Computed effects of mutations in a nanobody against a phosphonate metabolism protein

The target is a phosphonate metabolism protein of the hexapeptide-repeat transferase family.

Target sequence: MPHIDRFPEPDKKLGEEPRIHPTCVVRNSSVGAWTDLGAHTSLVDSSFGDYSYTAGDVQIIYSDIGKYCSIASHVRINPGNHPQWRVTQHHLTYRRRQYGLGEKDDEAFFQWRKDHACSIGHDVWIGHGAVIMPGVTIGTGAIVGSGAVVTKDIGPYQVAVGVSAKVIKQRFPDPIVERLLESHWWEWDRATLEERFEDLLDLETFLKKYV

Starting nanobody, numbered sequentially along the chain rather than by an antibody scheme: QVQLVESGGGLVQAGGSLRLSCAASGRTSSLKVMGWFRQAQGKEREFVATIRLFLGTTYYTNSVKGRFTISRDDATNTVYLQMNSLKPEDTAIYYCAATDDFYNRYMTSEKDYLYWGQGTQVTVSS

Predicted complex (target, then binder):
């Protein structure tokens, strides 16, 4: 059997301009520097912070995404709620124009969805196939396990897994979490990041120098 | 690294209006949320209103809903608080706050915010 290598992107290089795969849908969104939107990513009405990336097949709407986030493939952030309090929860009651049931869609309903925006902090890892439900906040430094369905907020540096997701541990003890949060290292400009990069590799060294 | 400066406070009669401004300067590009808090004499500082800077979505404490409106100027990193139908109970020092992270959906705790202004006095006479 012959060994086969096929590299559609053999030497990916990131920079100040976002790297957006041609298959992506990006609409009404801000995308930061040093970012990478993998193939088949949909980013709509969302902010996507510096150094964050998606591995592909990710759908995001009405969300604020921080810096340095690792978003694995097949993640869904903010799947829209339907109006279960109405006689029908079918979208014809709020997507009226396409059904010829009004000259305008239901703007109040879409504002209601927008009011349930998701918030993802900095340095968050969202595992493959996870779902982040509307209105959820995931704190800086948190980890969401693969396949998790997150229905409640996850605090900073917490690790949550399962359906519905539950917090099973923290990455660090509370005093260390407080020091990392106080450091605001994700706000370092590029020159500072280049100078201090090696210190991100070792927690104890980082804490001694910057906190 | 971020400075917040409030303006627009003053003395007003009950039923009147005031518009507060909060200008952010410095490293403002990372800010995600701005809001207003207030502190009446002898009381703890309390949440008034918050706005997500990208999405523009807002949240208000119950006592000001329908009377106060928080808004932003996308071009200038300035947030406003339009205060209508003012009551003597609204008398307080009003503080602008901002932060670069989210800790919860509504961001209603003063501990949620990293940067604070010096405050501006609002006095509502009966």
């Amino acid at each position: 059997m012959p060994h086969i290598d096929r590299f559609p992107e053999p030497d990916k290089k990131l920079g100040e301009e976002p790297r957006i795969h041609p298959t992506c849908v990006v609409r009404n969104s801000s995308v930061g520097a040093w970012t990478d939107l993998g193939a088949h990513t949909s980013l709509v009405d969302s902010s996507f912070g510096d150094y964050s990336y998606t591995a592909g097949d990710v759908q995001i709407i009405y969300s604020d995404i921080g810096k340095y986030c690792s978003i694995a493939s097949h993640v869904r952030i903010n799947p829209g709620n339907h109006p279960q309090w109405r006689v029908t929860q079918h979208h014809l009651t709020y997507r009226r124009r396409q059904y010829g049931l009004g000259e305008k869609d239901d703007e109040a309903f879409f504002q209601w969805r927008k009011d349930h925006a998701c918030s993802i902090g900095h340095d968050v890892w969202i595992g493959h196939g996870a779902v982040i439900m509307p209105g959820v906040t995931i704190g800086t430094g948190a980890i969401v396990g693969s396949g998790a369905v997150v229905t409640k907020d996850i605090g900073p540096y917490q690790v949550a897994v399962g359906v519905s997701a539950k917090v099973i541990k923290q990455r660090f003890p509370d005093p260390i979490v407080e020091r990392l949060l106080e450091s605001h290292w994700w706000e370092w400009d590029r020159a500072t990041l280049e100078e201090r990069f090696e210190d991100l590799l070792d927690l104890e060294t980082f804490l001694k120098k910057y906190v | 690294q971020v400075q917040l400066v409030e303006s627009g406070g003053g003395l007003v009669q009950a039923g009147g209006s005031l518009r507060l401004s909060c200008a952010a300067s410095g490293r403002t590009s990372s800010l995600k949320v701005m809001g207003w808090f207030r502190q009446a004499q002898g009381k703890e500082r309390e949440f008034v209103a918050t706005i997500r800077l990208f999405l523009g979505t807002t949240y208000y404490t119950n006592s000001v809903k329908g009377r106060f409106t928080i808004s932003r100027d996308d071009a200038t990193n300035t947030v406003y608080l339009q205060m209508n139908s003012l009551k003597p109970e609204d008398t307080a020092i009003y503080y602008c706050a901002a932060t670069d992270d989210f800790y919860n959906r509504y961001m209603t705790s003063e501990k949620d915010y990293l940067y604070w202004g010096q405050g501006t006095q609002v006095t509502v006479s009966s």

All structures and binding effects described here are computed, not measured, and may be wrong.

1. The first mutant carries R52->H and L55->R in CDR2 and N104->H in CDR3. It scores far below the starting design, which is kept. Before the change, binder R52 forms a salt bridge with target D64, hydrogen-bonds to S119 and packs on A117; L55 packs on Y62, and N104 only grazes T137 and D153. The model gives no confident placement for the mutant, so its new contacts cannot be read. One plausible cost is at position 52, where histidine is shorter than arginine and mostly uncharged, a weaker partner for D64.

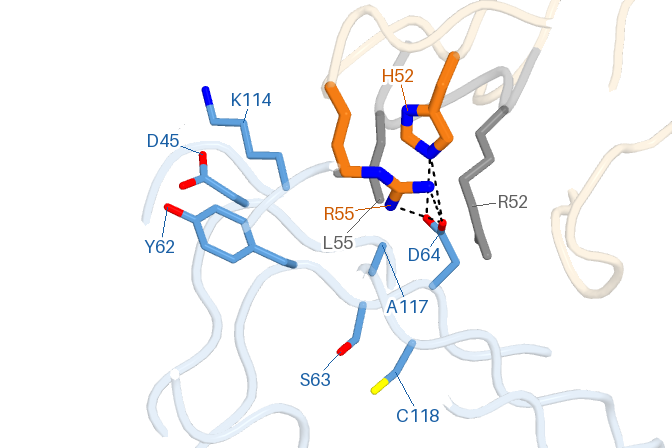
Close-up of L55->R and R52->H, with the old side chains in gray, the new ones in orange and target residues including Y62, D64 and A117 in blue. In every panel, a dashed line is a polar contact in that particular model; the description keeps to bonds found in a majority of the models.

2. The next mutant has a single CDR2 mutation, L55->V. It ranks about level with the best design so far, so the mutation is predicted to be tolerated but is not carried forward. V55 still packs on target Y62 and now also reaches S63, probably because valine is hydrophobic like leucine, only smaller. The binder shifts on the target: K32 gains contacts with S47 and the backbone of I65, and R52 with the backbone of C118, while F54 leaves S47 and D100 loses its backbone hydrogen bond to H122.

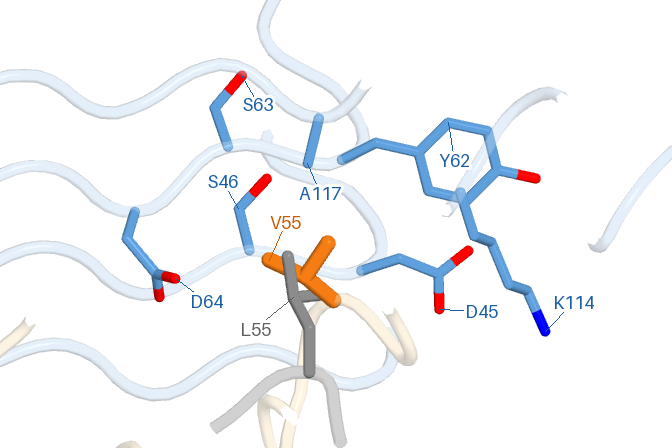
Close-up of L55->V beside target residues including Y62, S63 and A117.

3. This mutant combines F54->W in CDR2 with N104->L in CDR3. It is much less likely to bind, by the model, and the starting design stays in place. F54 packs on a row of target serines, S29, S30, S46 and S47, and N104 lies at the edge near T137 and D153. No reliable pose is predicted for the mutant. Tryptophan is larger than phenylalanine and may be too bulky for this spot, but the two mutations are not separated.

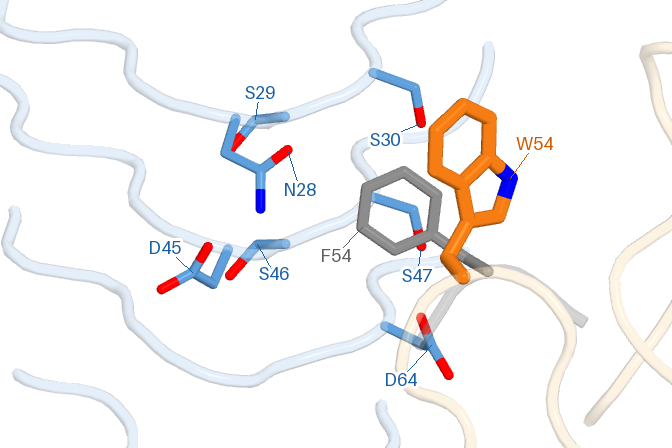
Close-up of F54->W near target residues S29, S30, S46 and S47.

4. Three mutations come together here: L55->F in CDR2, and M107->Q and L114->F in CDR3. The predicted affinity increases, and all three are carried forward. F55 packs on Y62, S63, D64 and A117, where leucine met only Y62, which may reflect the larger aromatic ring. F114 packs on H184, as leucine did, and residue 107 has no steady contact with the target before or after. Elsewhere, K32 takes over the salt bridge with D64 from R52, and D100 gains a hydrogen bond to H184. Which mutation brings the gain is not resolved.

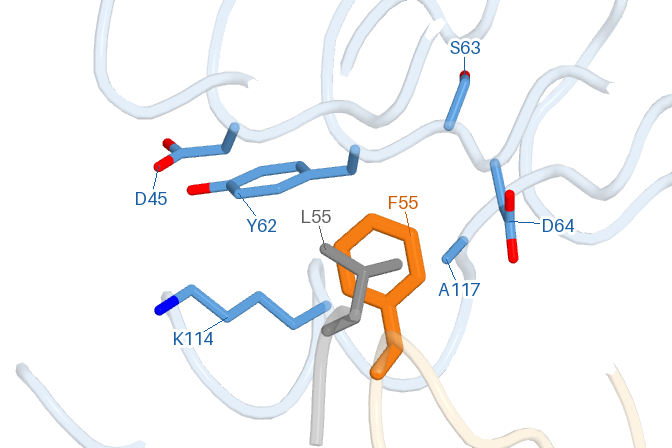
Close-up of L55->F with target residues including Y62, S63, D64 and A117.

5. The following mutant carries S30->L in CDR1, F55->Y in CDR2 and F114->I in CDR3. It ranks lower than the best design so far, and none of the three is kept. On paper the new side chains do well: L30 packs on target E187, Y55 hydrogen-bonds to the backbone of D45 and S63, and I114 still packs on H184. However, D100 loses its hydrogen bonds to H184 and W186. That loss may contribute, though the contacts do not fully explain the result.

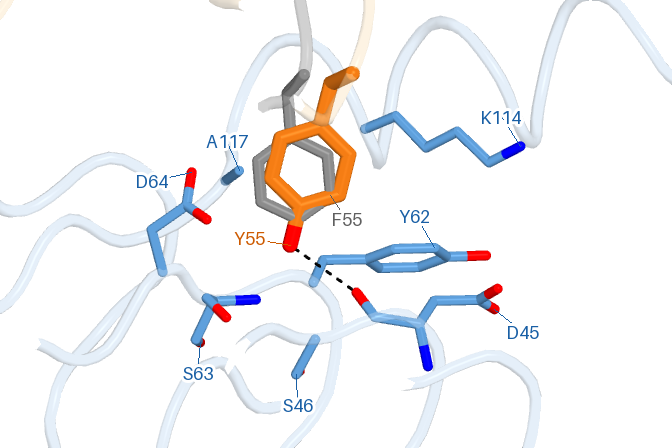
Close-up of F55->Y near target residues including D45, Y62, S63 and K114.

6. Here S30->K in CDR1 joins F114->S in CDR3. The pair is predicted to be severely damaging, and the best design so far is unchanged. K30 forms a new salt bridge with target D50, whereas S30 had only brushed E187. S114 has no steady contact, so the packing of F114 on H184 is gone, as expected for a small polar side chain. The whole binder also shifts, and R27 loses its contacts with E187, including a salt bridge. The two mutations cannot be judged apart.

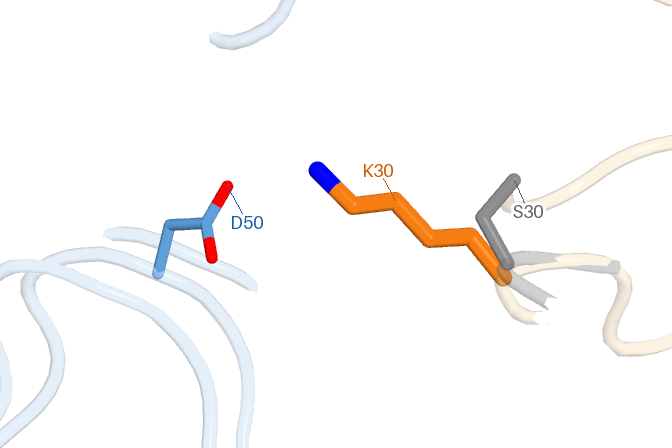
Close-up of S30->K near target D50, with the old binder laid onto the new pose.

7. This mutant has K32->L in CDR1 with D100->W and F102->T in CDR3. It scores far below the best design so far, which is retained. In that design K32 is salt-bridged to target D64; D100 hydrogen-bonds to H184 and W186, and through its backbone to H122, despite sitting near the like-charged E187; F102 packs on D64, S119 and I120. The mutant has no confident pose. Leucine is uncharged and cannot replace the salt bridge to D64, which is one likely part of the loss.

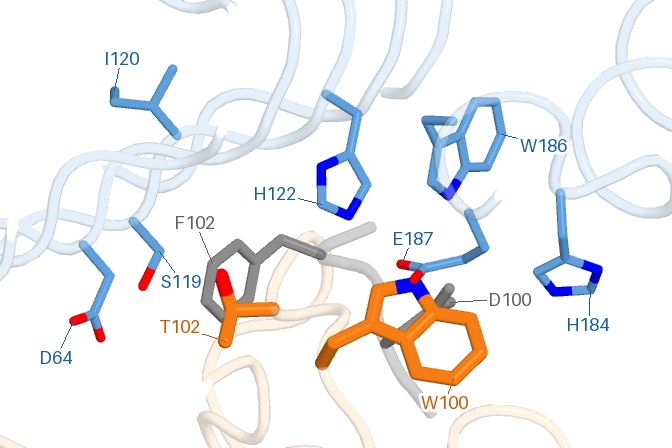
Close-up of D100->W and F102->T near target residues including D64, S119, H184 and W186.

8. The mutations K32->N in CDR1, F54->H in CDR2 and R105->L in CDR3 are tested together. The mutant ranks far lower, and nothing is carried forward. K32 pairs with target D64, F54 packs on S46, S47 and D64, and R105 forms a salt bridge with D153 and a hydrogen bond to the backbone of G135. The model cannot place the mutant with confidence. Asparagine and leucine are both neutral, so two salt bridges to acidic target residues are probably forfeited at once.

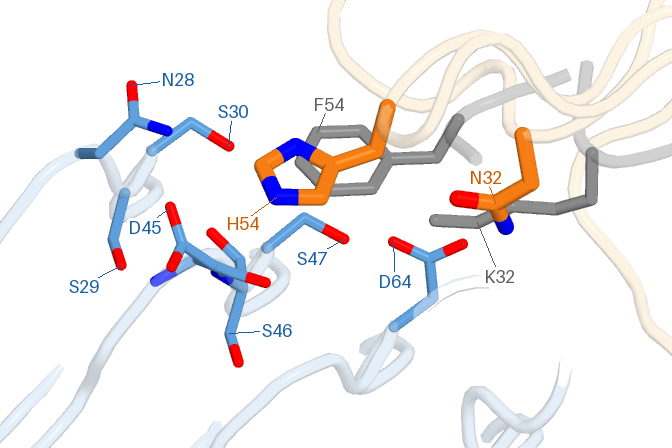
Close-up of F54->H and K32->N near target residues including S46, S47 and D64.

9. F55->L in CDR2 is combined with D100->E and F114->A in CDR3. Predicted affinity decreases by a large margin, and the best design so far stands. F55 packs on target Y62, S63, D64 and A117, D100 bonds to H122, H184 and W186, and F114 packs on H184. No dependable pose emerges for the mutant. Leucine at 55 is part of the starting design, which is placed confidently, so it seems unlikely to account for the failure alone; the contacts cannot settle the matter.

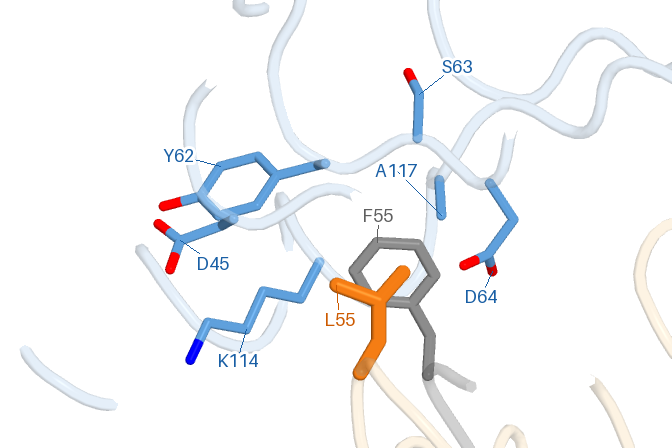
Close-up of F55->L near target residues including Y62, S63, D64 and A117.

10. Two CDR3 mutations are made here, D101->V and N104->L. The mutant ranks higher, and both become part of the best design so far. V101 gives up the hydrogen bond that D101 made to target T140 and packs on W186 instead, a fitting partner for a hydrophobic side chain. L104 lightly touches T137, D153, I154 and G155. Nearby, F114 extends its packing to L181 and E182. The pair does not show which mutation helps.

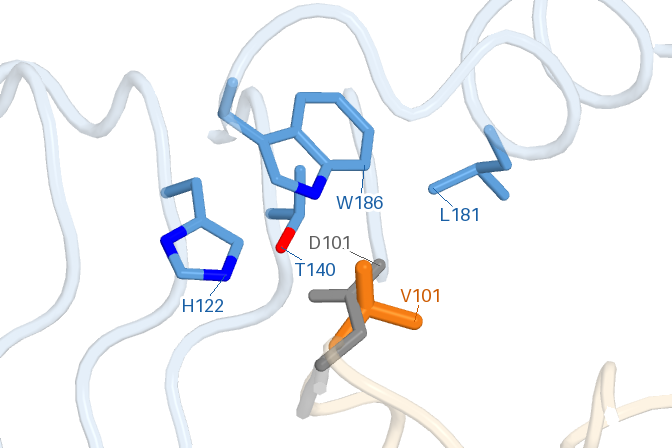
Close-up of D101->V near target residues T140, L181 and W186.

11. A single CDR3 mutation, L104->N, restores the starting residue at this position. The mutant is more likely to bind, by the model, and the mutation is kept. N104 packs on target D153, and polar asparagine probably suits this charged neighbor better than leucine does. Some packing is lost nearby, F102 on G121 and R105 on G135, so the contacts alone do not explain the gain. With N104 back, the best design so far differs from the one before D101->V only at position 101, so the combined gain of the two steps belongs to valine there.

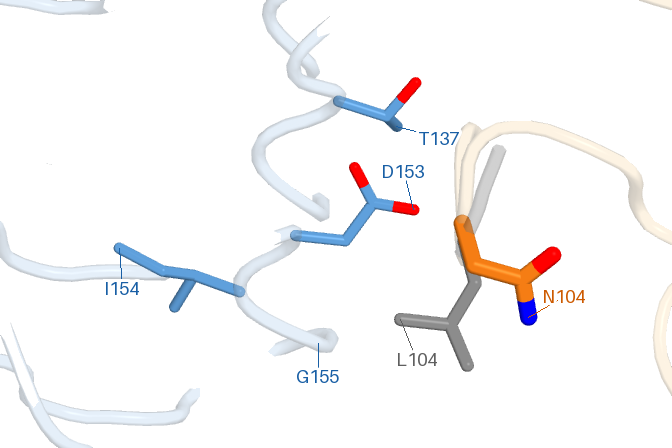
Close-up of L104->N near target residues T137, D153, I154 and G155.

12. The next mutant carries V101->L, R105->Y and Y115->R, all in CDR3. It scores far below the best design so far, and all three are dropped. L101 keeps the packing on target L181 and W186 and adds T140. Y105 retains only the backbone hydrogen bond to D153; the salt bridge to that residue and the bond to the backbone of G135 are gone, as neutral tyrosine cannot replace arginine's charge. R115 loses a light touch on H184. Position 105 is the likeliest source of the damage, but this is not isolated.

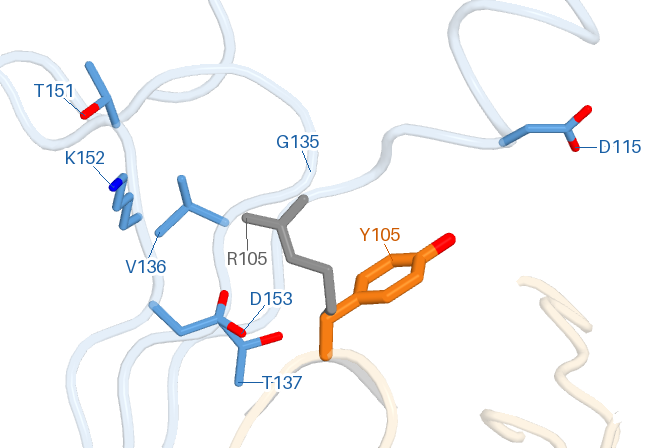
Close-up of R105->Y near target residues including G135, T137 and D153.

13. Another CDR3 trio follows: D100->H, F102->S and R105->N. It is predicted to be strongly damaging, and the best design so far remains. The replaced residues bond to target H122, H184 and W186 (D100), pack on D64, S119, I120 and T137 (F102), and pair with D153 (R105). The mutant has no trustworthy pose. Serine is far too small and polar to replace phenylalanine's packing, a probable share of the loss.

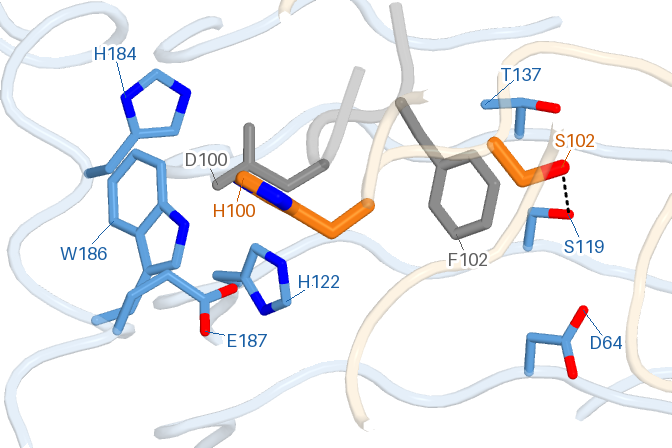
Close-up of F102->S and D100->H near target residues including D64, S119, H184 and W186.

14. This mutant combines F55->L in CDR2 with F102->Y and Y115->N in CDR3. It ranks below the best design so far, and none is adopted. L55 packs only on target A117, whereas F55 also reaches D45, Y62, S63 and D64; the smaller, non-aromatic side chain plausibly explains that. Y102 keeps all the packing of F102 and adds a hydrogen bond to D64, while N115 no longer touches H184. The contacts point toward position 55 more than 102, without proving it.

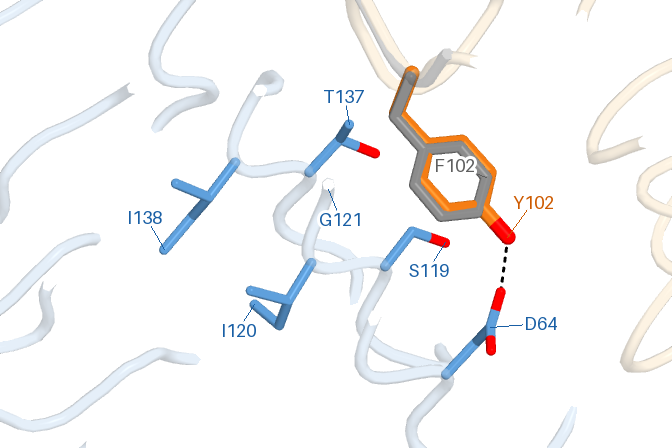
Close-up of F102->Y near target residues including D64, S119, I120 and T137.

15. F102->M and F114->L, both in CDR3, make up this mutant. Its predicted affinity is far lower, and both are rejected. M102 packs only on target S119, losing D64, I120 and T137, and L114 keeps H184 but leaves L181 and E182. Losing an aromatic ring at each position probably matters. R52 regains its salt bridge with D64, but K32 gives up its own, so the exchange offers no clear compensation.

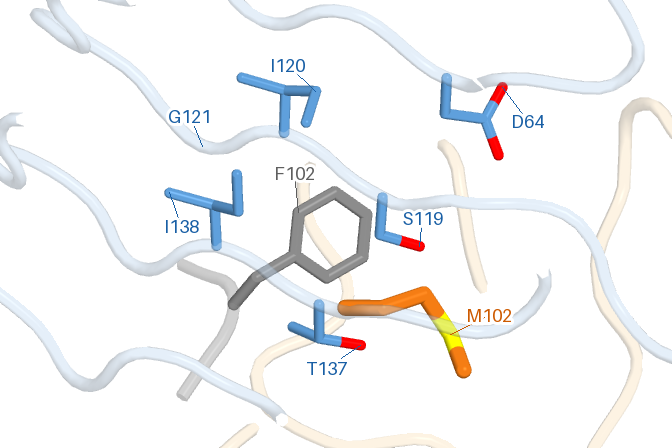
Close-up of F102->M near target residues including D64, S119, I120 and T137.

The best design overall is therefore the one reached with L104->N. It differs from the start by L55->F, D101->V, M107->Q and L114->F, and it ranks far higher.

Final nanobody: QVQLVESGGGLVQAGGSLRLSCAASGRTSSLKVMGWFRQAQGKEREFVATIRLFFGTTYYTNSVKGRFTISRDDATNTVYLQMNSLKPEDTAIYYCAATDVFYNRYQTSEKDYFYWGQGTQVTVSS

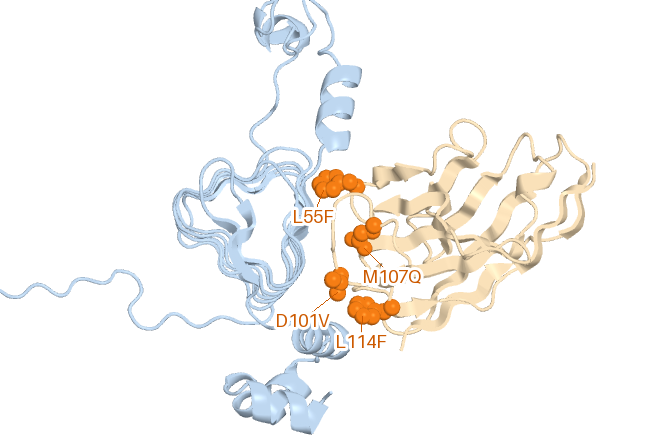
The whole final complex, with the target in pale blue, the binder in pale orange and the side chains that differ from the start as orange spheres.

The predictions favor a binder that meets this target with aromatic packing flanked by well-placed charges. Positions 55, 102 and 114 appear to want phenylalanine: F55 covers Y62, S63, D64 and A117, F102 covers D64, S119, I120 and T137, and F114 covers L181, E182 and H184. Smaller or non-aromatic replacements there appear only in losing mutants once phenylalanine is in place, though always alongside other mutations. Tyrosine keeps good contacts at 55 and 102 yet shows no advantage. F54, beside S46 and S47, is also best left alone, as tryptophan and histidine both appear in failed combinations.

Positive charge is favored at K32, facing D64, and at R105, facing D153; every neutral substitute tried at either position belongs to a much worse mutant. D100 is worth keeping despite the nearby E187, since tryptophan, glutamate and histidine all accompany large losses. R52 and S30 have less evidence behind them, but no replacement tried at either accompanies a gain.

The clearest lessons come from positions 101 and 104, where the effects can be separated. Valine is preferred over aspartate at 101, next to L181 and W186, and asparagine over leucine at 104, next to D153. The main things to avoid are removing the charges that face D64 and D153, shrinking the aromatic residues, and trusting a new contact by itself: the added salt bridge to D50 and the extra hydrogen bonds of tyrosine both occur in mutants that rank lower.